Antibody Fv mutations against Thermococcus PqqD

The target is coenzyme PQQ synthesis protein D (PqqD) from an unclassified Thermococcus: MEWIYSKKPKVVEGIIAIEEEGKMKLFNPTTGKKHVLNTTGKYIFQLCDGEKTVEDIWKLVVRDFNCSNIKKVKEDVCRFLYLLAKRGYIEFKE

The starting Fv, numbered sequentially along each chain, is: VH: QVQLVQSGAEVKKPGSSVKVSCKASGYTFSVLNIHWVRQAPGQGLEWIGYIVDQVDLMEYNQKFKDKATITADESTNTAYMELSSLRSEDTAVYYCARLGIFSSYWGQGTLVTVSS VL: DIQMTQSPSTLSASVGDRVTITCSASSSSKLLHWYQQKPGKAPKLLIYTTSSLASGVPARFSGSGSGTEFTLTISSLQPDDFATYYCHQRGVSDWTFGQGTKVEVK

Predicted starting complex, target first:
């Protein structure tokens, strides 16, 4: 996991994202998979622009959300991004 | 509940400096995250900058990067903003705030008056 | 840098009126907040992320919009609602307030 922090997640081309009242529905037409993101997941997903590192992203989550445990946020963001990559919504650049 | 308590009003001469403090209390967050916002008399809100020292995040509005210096002391849960080379147009109320996505908490404001 | 322009700058209204305030961003905004400020007081968060009511905010307040155009609506103005309203873009590095809209007694 430590190697992942320098990587730059980017939303896969063709992913359909629909915003609904603080949530976001993702659809990958290539895989047929669907996913519903809560407010935090939506925030993280929208940061996946291929320019911000995973480290940049977890620090922004600490900044913008009520954080009681920096280490937990760091781990949770990485786990979430890895899940999105595994399901074909994002890819890690560089 | 969450409180941000700022230092008292200041009257300063042009060319001097001032340091405003903002002590956070009554909340369970482990991370000190403070923004500074000013409001000149009869004017709107201007964002100055923020600090989240625990994760080495800090940014300034370009307009204020040579005017303001924001620091934090995590051991006392206190943020500071120092304004240098004060001029009459720096007369304003200066707020500290915690600006989360779902909520905001603001200090009471500190009036800084710069006059001859 | 994102510029935020509110319209109108001043609005005269009576209790019971429907009040609409607009905010235009110079580029697309996803994290648009609305604040209320009364004289001598710090701002108070009303709406976060375009349309979500902050805790304790009355249901007569609503927000809408997308892209570069956003609206704050007060469905039936109450005496407590005479104040100045600010839109606020927050993002990774663009933290900009609109110039404010003063809602005053007609």
């Amino acid at each position: 996991m430590e190697w992942i922090y320098s990587k730059k997640p980017k939303v896969v081309e063709g992913i359909i994202a629909i915003e609904e009242e603080g949530k976001m529905k993702l659809f990958n037409p290539t895989t047929g998979k669907k996913h519903v993101l809560n407010t935090t997941g939506k925030y993280i997903f929208q940061l996946c622009d291929g320019e911000k590192t995973v480290e940049d992203i977890w620090k922004l989550v600490v900044r913008d959300f009520n954080c009681s445990n920096i280490k937990k946020v760091k781990e949770d963001v990485c786990r979430f991004l890895y899940l999105l990559a595994k399901r074909g919504y994002i890819e890690f650049k560089e | 509940q969450v409180q941000l308590v700022q230092s008292g009003a200041e009257v300063k001469k042009p060319g001097s400096s001032v340091k405003v403090s903002c002590k956070a209390s009554g909340y369970t967050f482990s991370v000190l995250n403070i923004h500074w916002v000013r409001q000149a008399p009869g004017q709107g809100l201007e964002w100055i900058g923020y600090i989240v020292d625990q994760v080495d995040l800090m940014e300034y509005n370009q307009k204020f990067k040579d005017k303001a210096t924001i620091t934090a002391d995590e051991s006392t849960n206190t943020a500071y903003m120092e304004l240098s080379s004060l001029r009459s147009e720096d007369t304003a109320v200066y707020y500290c705030a915690r600006l989360g996505i779902f909520s905001s908490y603001w200090g009471q404001g500190t009036l800084v008056t710069v006059s001859s | 840098d994102i510029q935020m322009t509110q319209s109108p700058s001043t609005l005269s209204a009576s209790v019971g009126d429907r009040v609409t305030i607009t905010c235009s961003a110079s580029s697309s905004s996803k994290l648009l907040h609305w604040y209320q400020q009364k004289p001598g007081k710090a701002p108070k968060l009303l709406i976060y992320t375009t349309s979500s009511l902050a805790s304790g905010v009355p249901a007569r307040f609503s927000g809408s919009g997308s892209g570069t155009e956003f609206t704050l609506t007060i469905s039936s103005l109450q005496p407590d609602d005479f104040a100045t309203y600010y839109c606020h873009q927050r993002g990774v590095s663009d933290w900009t307030f609109g110039q404010g809209t003063k809602v005053e007694v007609k």

All structures and binding outcomes here are predictions, with no experiments behind them.

The first step is VH Phe29Trp + Ser30Asp in CDR-H1. Phe29 grazes target Cys67, while Ser30 hydrogen-bonds to the target backbone at Cys67 and Ser68. The pair is predicted to leave binding about unchanged, so the starting design remains the parent. Trp29 stays peripheral, and Asp30 bonds to the backbone at target Cys67 and Ile70, apparently an even trade.

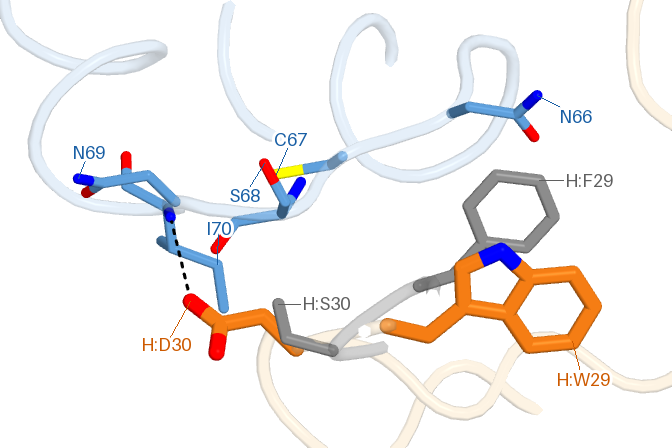
VH Phe29Trp + Ser30Asp by target Cys67, Ser68 and Ile70, with old side chains gray, new ones orange and target residues blue. These views use one predicted model apiece and draw its polar contacts as dashes; the description keeps to bonds found in a majority of the models.

Next is VH Val52Ile + Ile101Met. Val52 lies against target Arg63, and Ile101 against target Tyr43, Asp64 and Phe65. Compared with the parent, predicted affinity is similar, and the parent stays. Both replacements keep those contacts, suggesting some tolerance for other hydrophobic shapes.

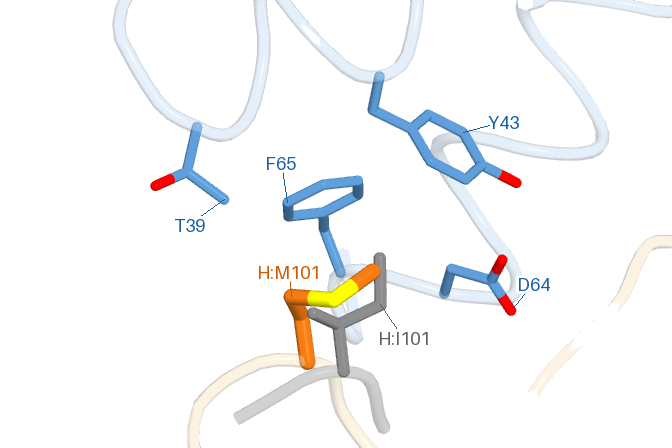
VH Ile101Met with target Tyr43, Asp64 and Phe65.

VH Tyr50Met + VL Leu31Asn replaces a tyrosine that packs and hydrogen-bonds with target Arg63, and a leucine resting on target Tyr43. Carrying both, the binder is expected to attach less firmly, and they are dropped. Met50 still packs but lacks the bonding hydroxyl, and the polar Asn31 has no steady contact. Either loss could matter.

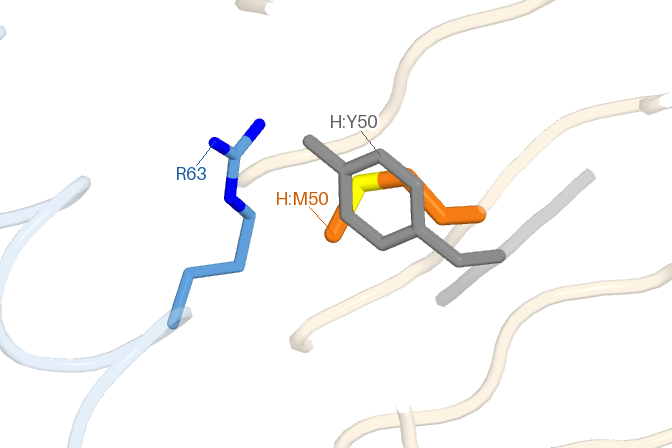
VH Tyr50Met with target Arg63.

In VH Leu57Phe + VL Val92Thr, the leucine starts against target Lys59 and Arg63. The valine touches target Lys52 and Leu60, and its backbone hydrogen-bonds to Arg63. Incorporating the pair sharply reduces predicted affinity, so it is rejected. Phe57 keeps only Lys59 and Thr92 only Lys52, so Arg63 probably suffers from losing support from both chains.

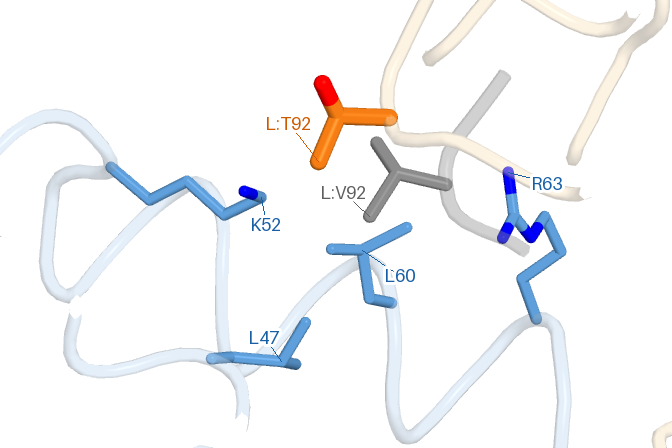
VL Val92Thr with target Lys52, Leu60 and Arg63.

VH Phe29Ile + VL Gly91Lys changes the residue grazing target Cys67 and a CDR-L3 glycine whose backbone hydrogen-bonds to target Arg63. The modelled effect on binding is detrimental, and the parent stands. Ile29 makes no steady contact, and Lys91 loses the bond, perhaps because the loop needs glycine's flexibility.

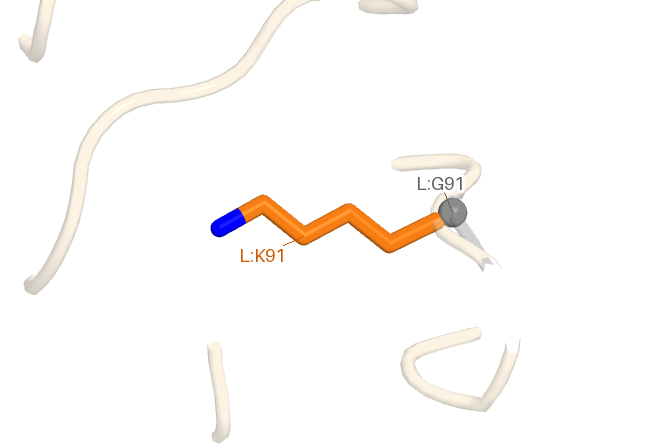
VL Gly91Lys, with no target residue near enough to draw.

VH Phe102Met + VL Val92Ala alters the ring against target Thr39 and Phe65, and the valine against target Lys52 and Leu60. The pair is predicted to leave binding much the same and is not kept. Met102 touches only Phe65. Ala92 gives up its packing but retains the backbone bond to target Arg63, which may be the more valuable contact.

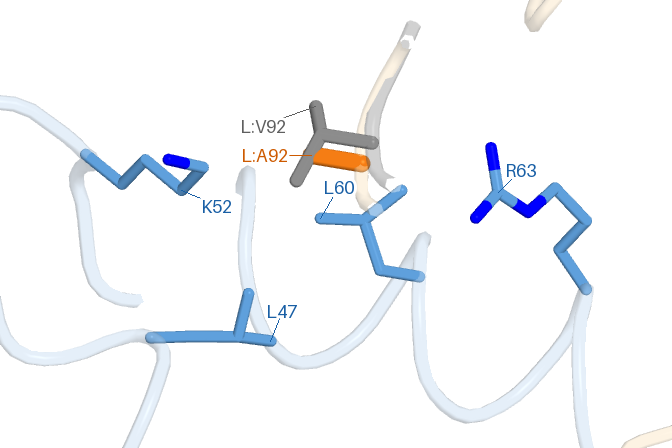
VL Val92Ala with target Lys52, Leu60 and Arg63.

VH Phe29Met + Leu57Phe revisits the positions beside target Cys67 and against target Lys59 and Arg63. Relative to the parent, the binder loses predicted affinity, and the pair is discarded. Met29 loses touch with the target, while Phe57 keeps its partners and adds Leu60. The contacts give no clear explanation, though both pairs containing Phe57 fare worse.

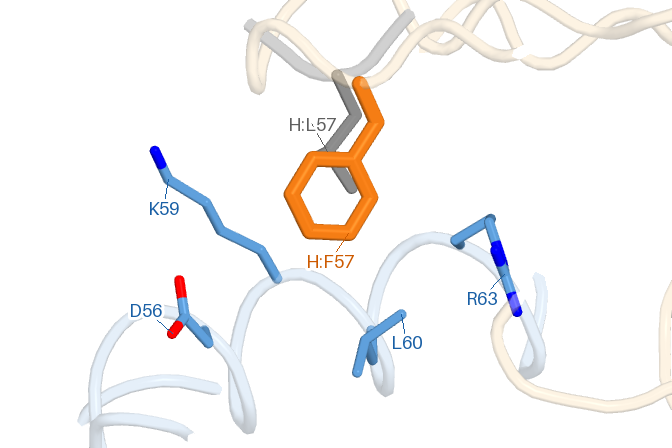
VH Leu57Phe with target Lys59, Leu60 and Arg63.

VH Val52Tyr + VL Trp95Asn changes residues that both pack against target Arg63. With these, the binder is expected to hold far less firmly, so the parent remains. Tyr52 adds target Val62, Asn95 only brushes Arg63, and the pose shifts, taking VH Val31 off target Val62, Cys67 and Ile70. Added bulk on one side and a missing ring on the other plausibly unseat the arginine.

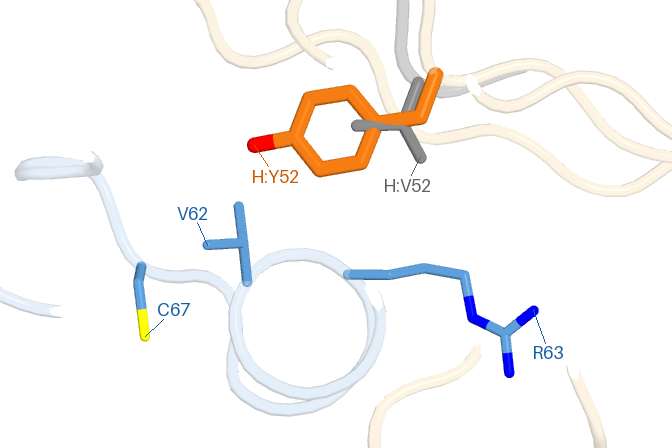
VH Val52Tyr with target Val62, Arg63 and Cys67.

The next step is VH Phe29Asn + Val55Phe. Phe29 skims target Cys67, and Val55 sits among target Trp58, Lys59, Val62 and Ile70. The pair barely alters predicted affinity and is set aside. Asn29 reaches target Ser68, while Phe55 keeps its partners except Ile70, so this largely hydrophobic patch seems able to accept a ring.

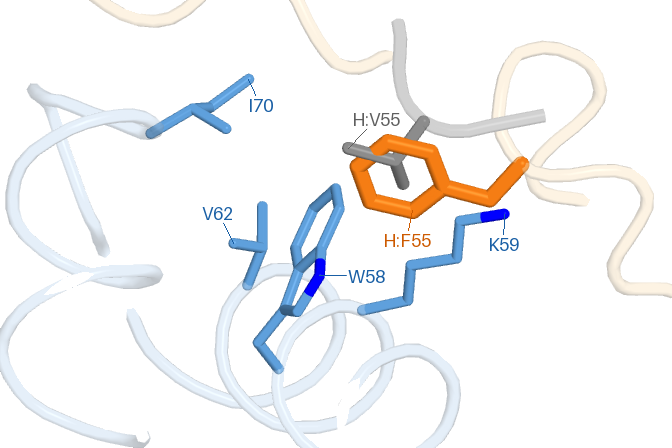
VH Val55Phe with target Trp58, Lys59, Val62 and Ile70.

VH Phe102Ser + VL Arg90Asp replaces the ring on target Thr39 and Phe65 and the arginine salt-bridged to target Asp64. The computed effect on binding is unfavorable, and neither is retained. Ser102 makes no steady contact. Asp90 forms a salt bridge with target Arg63 but sits near the like-charged Asp64, and VL Val92 loses its backbone bond. Repulsion and lost packing likely outweigh the new bridge.

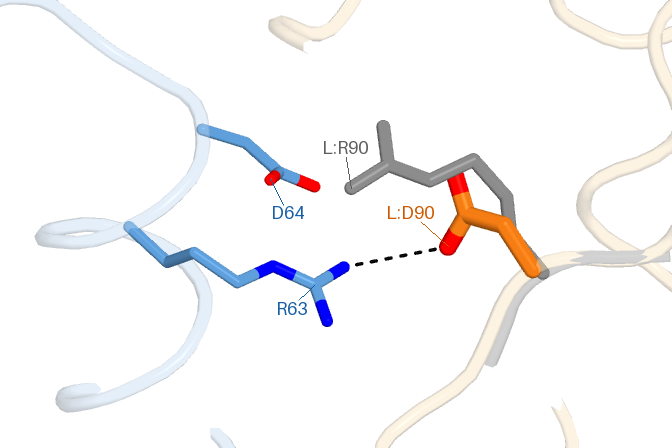
VL Arg90Asp with target Arg63 and Asp64, the old binder laid onto the new pose.

VH Phe29His + Val55Tyr returns to the residue near target Cys67 and the valine on the target's Trp58 patch. The pair is predicted to weaken binding greatly and is dropped. His29 grazes target Ser68, Tyr55 keeps the valine's partners, and VH Leu57 leaves target Arg63. Burying a hydroxyl may be costly, but the contacts hardly explain so large a drop.

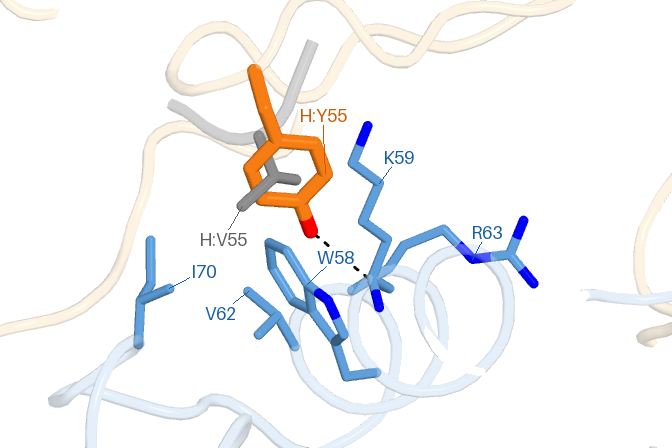
VH Val55Tyr with target Trp58, Lys59, Val62 and Ile70.

VH Val55Pro + Arg98Ile changes that same valine and an arginine lightly touching target Phe65 and Asn66. Against the parent, predicted affinity falls steeply, and the pair is rejected. No reliable binding pose emerges, so there are no contacts to interpret. Proline might distort CDR-H2, or losing Arg98 might unsettle the base of CDR-H3.

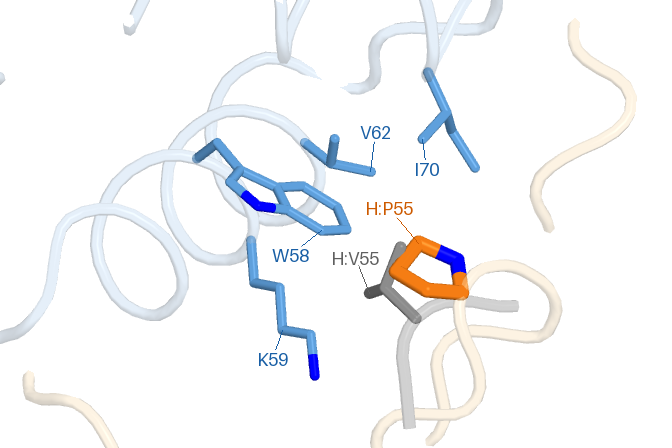
VH Val55Pro with target Trp58, Lys59, Val62 and Ile70.

VL Arg90His + Trp95Phe replaces the salt-bridge partner of target Asp64 and the ring against target Arg63. Carrying both, the binder is expected to attach more firmly and becomes the parent. His90 hydrogen-bonds and packs with Asp64, and Phe95 still meets Arg63, although VH Ile101 loses its backbone bond to Asp64. The more compact side chains may fit this stretch of helix better.

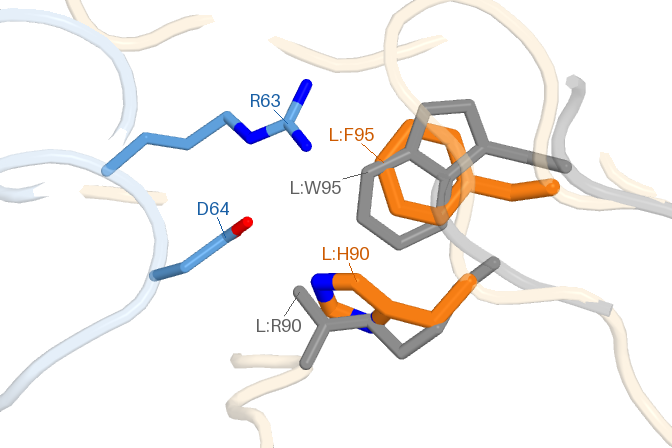
VL Arg90His + Trp95Phe with target Arg63 and Asp64.

VL Gly91Asp + Val92Leu changes the neighbors whose backbones bond to target Arg63, the valine also touching target Lys52 and Leu60. Incorporating them reduces predicted affinity, so the parent stays. The contacts all persist and do not explain the loss, though both pairs that replace Gly91 fare worse.

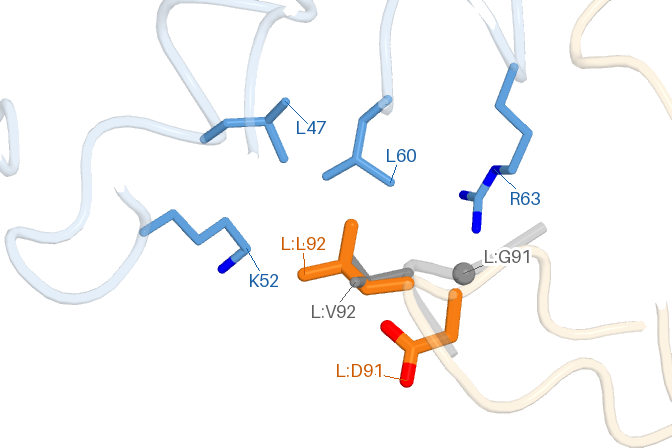
VL Gly91Asp + Val92Leu with target Lys52, Leu60 and Arg63.

VH Phe102Met + VL Leu31Tyr alters the ring on target Thr39 and Phe65 and the leucine on target Tyr43. The modelled effect on binding is favorable, giving a new parent. Met102 keeps Thr39, while Tyr31 retains Tyr43 and both packs and hydrogen-bonds with target Gln46. VH Ile101 also regains its backbone bond. Tyrosine's reach and hydroxyl plausibly help, though neither mutation is tested alone.

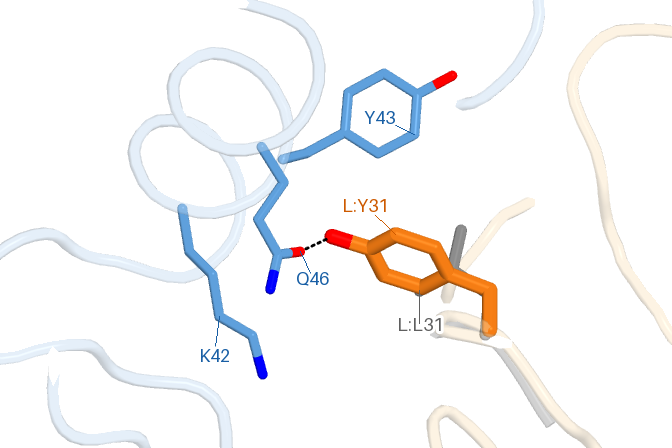
VL Leu31Tyr with target Lys42, Tyr43 and Gln46.

In VH Gly100Leu + VL Ser52Leu, the glycine only skims target Asp64, and the serine the target's Glu21–Gly22 loop. The pair is predicted to strengthen binding and is carried forward. Leu100 packs against Asp64 and Phe65, and Leu52 against Glu21 and Gly22. Larger nonpolar side chains probably fill space left open before.

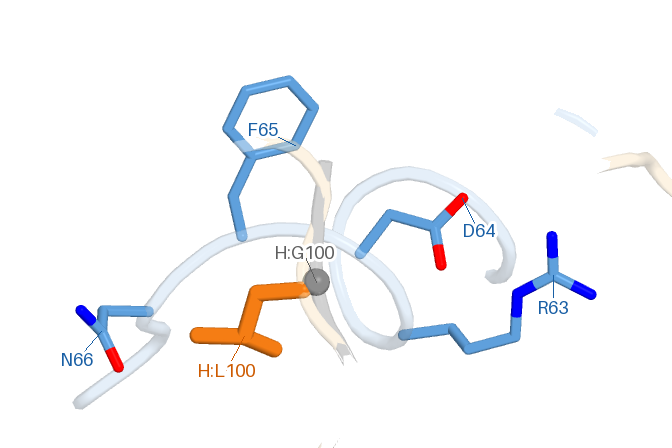
VH Gly100Leu with target Asp64 and Phe65.

VH Tyr50Arg + VL Val92Tyr changes residues hydrogen-bonded to target Arg63, the valine also touching target Lys52. Compared with the parent, the binder shows a large predicted loss of affinity, and the pair is discarded. Tyr92 adds target Leu60. Arg50 forms a salt bridge with target Asp64, and VH Glu59 with Arg63, but Arg50 also brings positive charge beside Arg63. That repulsion, with VH Val55 and Leu57 losing packing on the helix, may outweigh the gains.

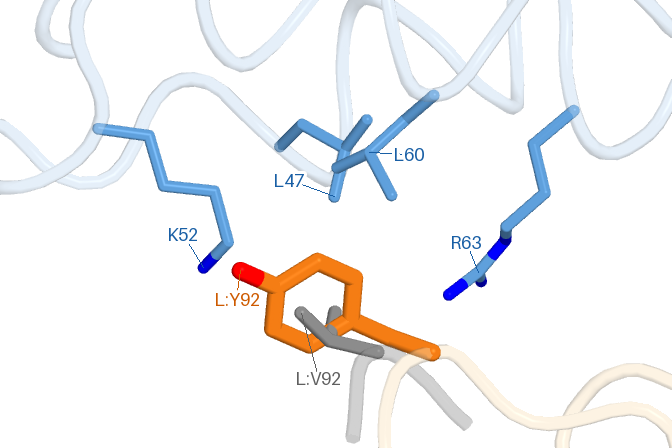
VL Val92Tyr with target Lys52, Leu60 and Arg63.

The best design carries VH Gly100Leu + Phe102Met and VL Leu31Tyr + Ser52Leu + Arg90His + Trp95Phe. It is predicted to bind far better than the start, with a confidently modelled interface: VH: QVQLVQSGAEVKKPGSSVKVSCKASGYTFSVLNIHWVRQAPGQGLEWIGYIVDQVDLMEYNQKFKDKATITADESTNTAYMELSSLRSEDTAVYYCARLLIMSSYWGQGTLVTVSS VL: DIQMTQSPSTLSASVGDRVTITCSASSSSKYLHWYQQKPGKAPKLLIYTTSLLASGVPARFSGSGSGTEFTLTISSLQPDDFATYYCHQHGVSDFTFGQGTKVEVK

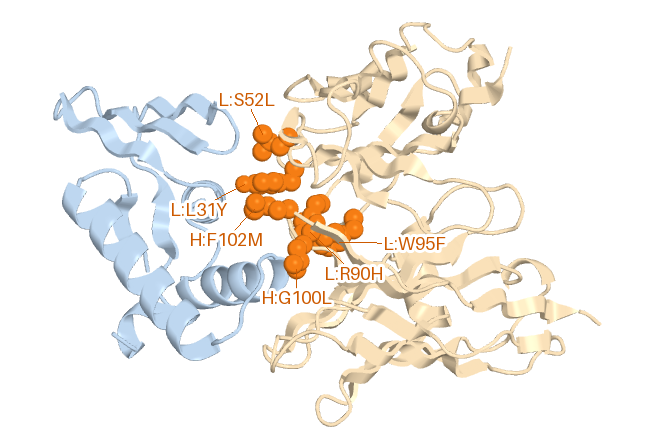
The final complex, target pale blue and binder pale orange, with changed side chains as orange spheres.

The predictions favor a binder built around target Arg63 and Asp64. Arg63 is best served by aromatic rings at VH 50 and VL 95, the VH Tyr50 hydroxyl, and backbone hydrogen bonds from VL Gly91 and Val92. Asp64 suits histidine at VL 90, with hydrophobic VH 100 and 101 also covering target Phe65. Around this center, the models favor modest aliphatic residues at VH 31, 52, 55 and 57 along the target's Trp58–Arg63 stretch, methionine or phenylalanine at VH 102 by target Thr39, tyrosine at VL 31 for target Tyr43 and Gln46, and leucine at VL 52 for the target's Glu21 loop.

The predictions argue against like charges beside target Arg63 or Asp64, even when a salt bridge comes with them. They also discourage replacing VL Gly91, swapping packing residues for small polar ones, and placing tyrosine or proline at VH 55 or phenylalanine at VH 57. Since every mutation is made in a pair, these single-position preferences remain inferences.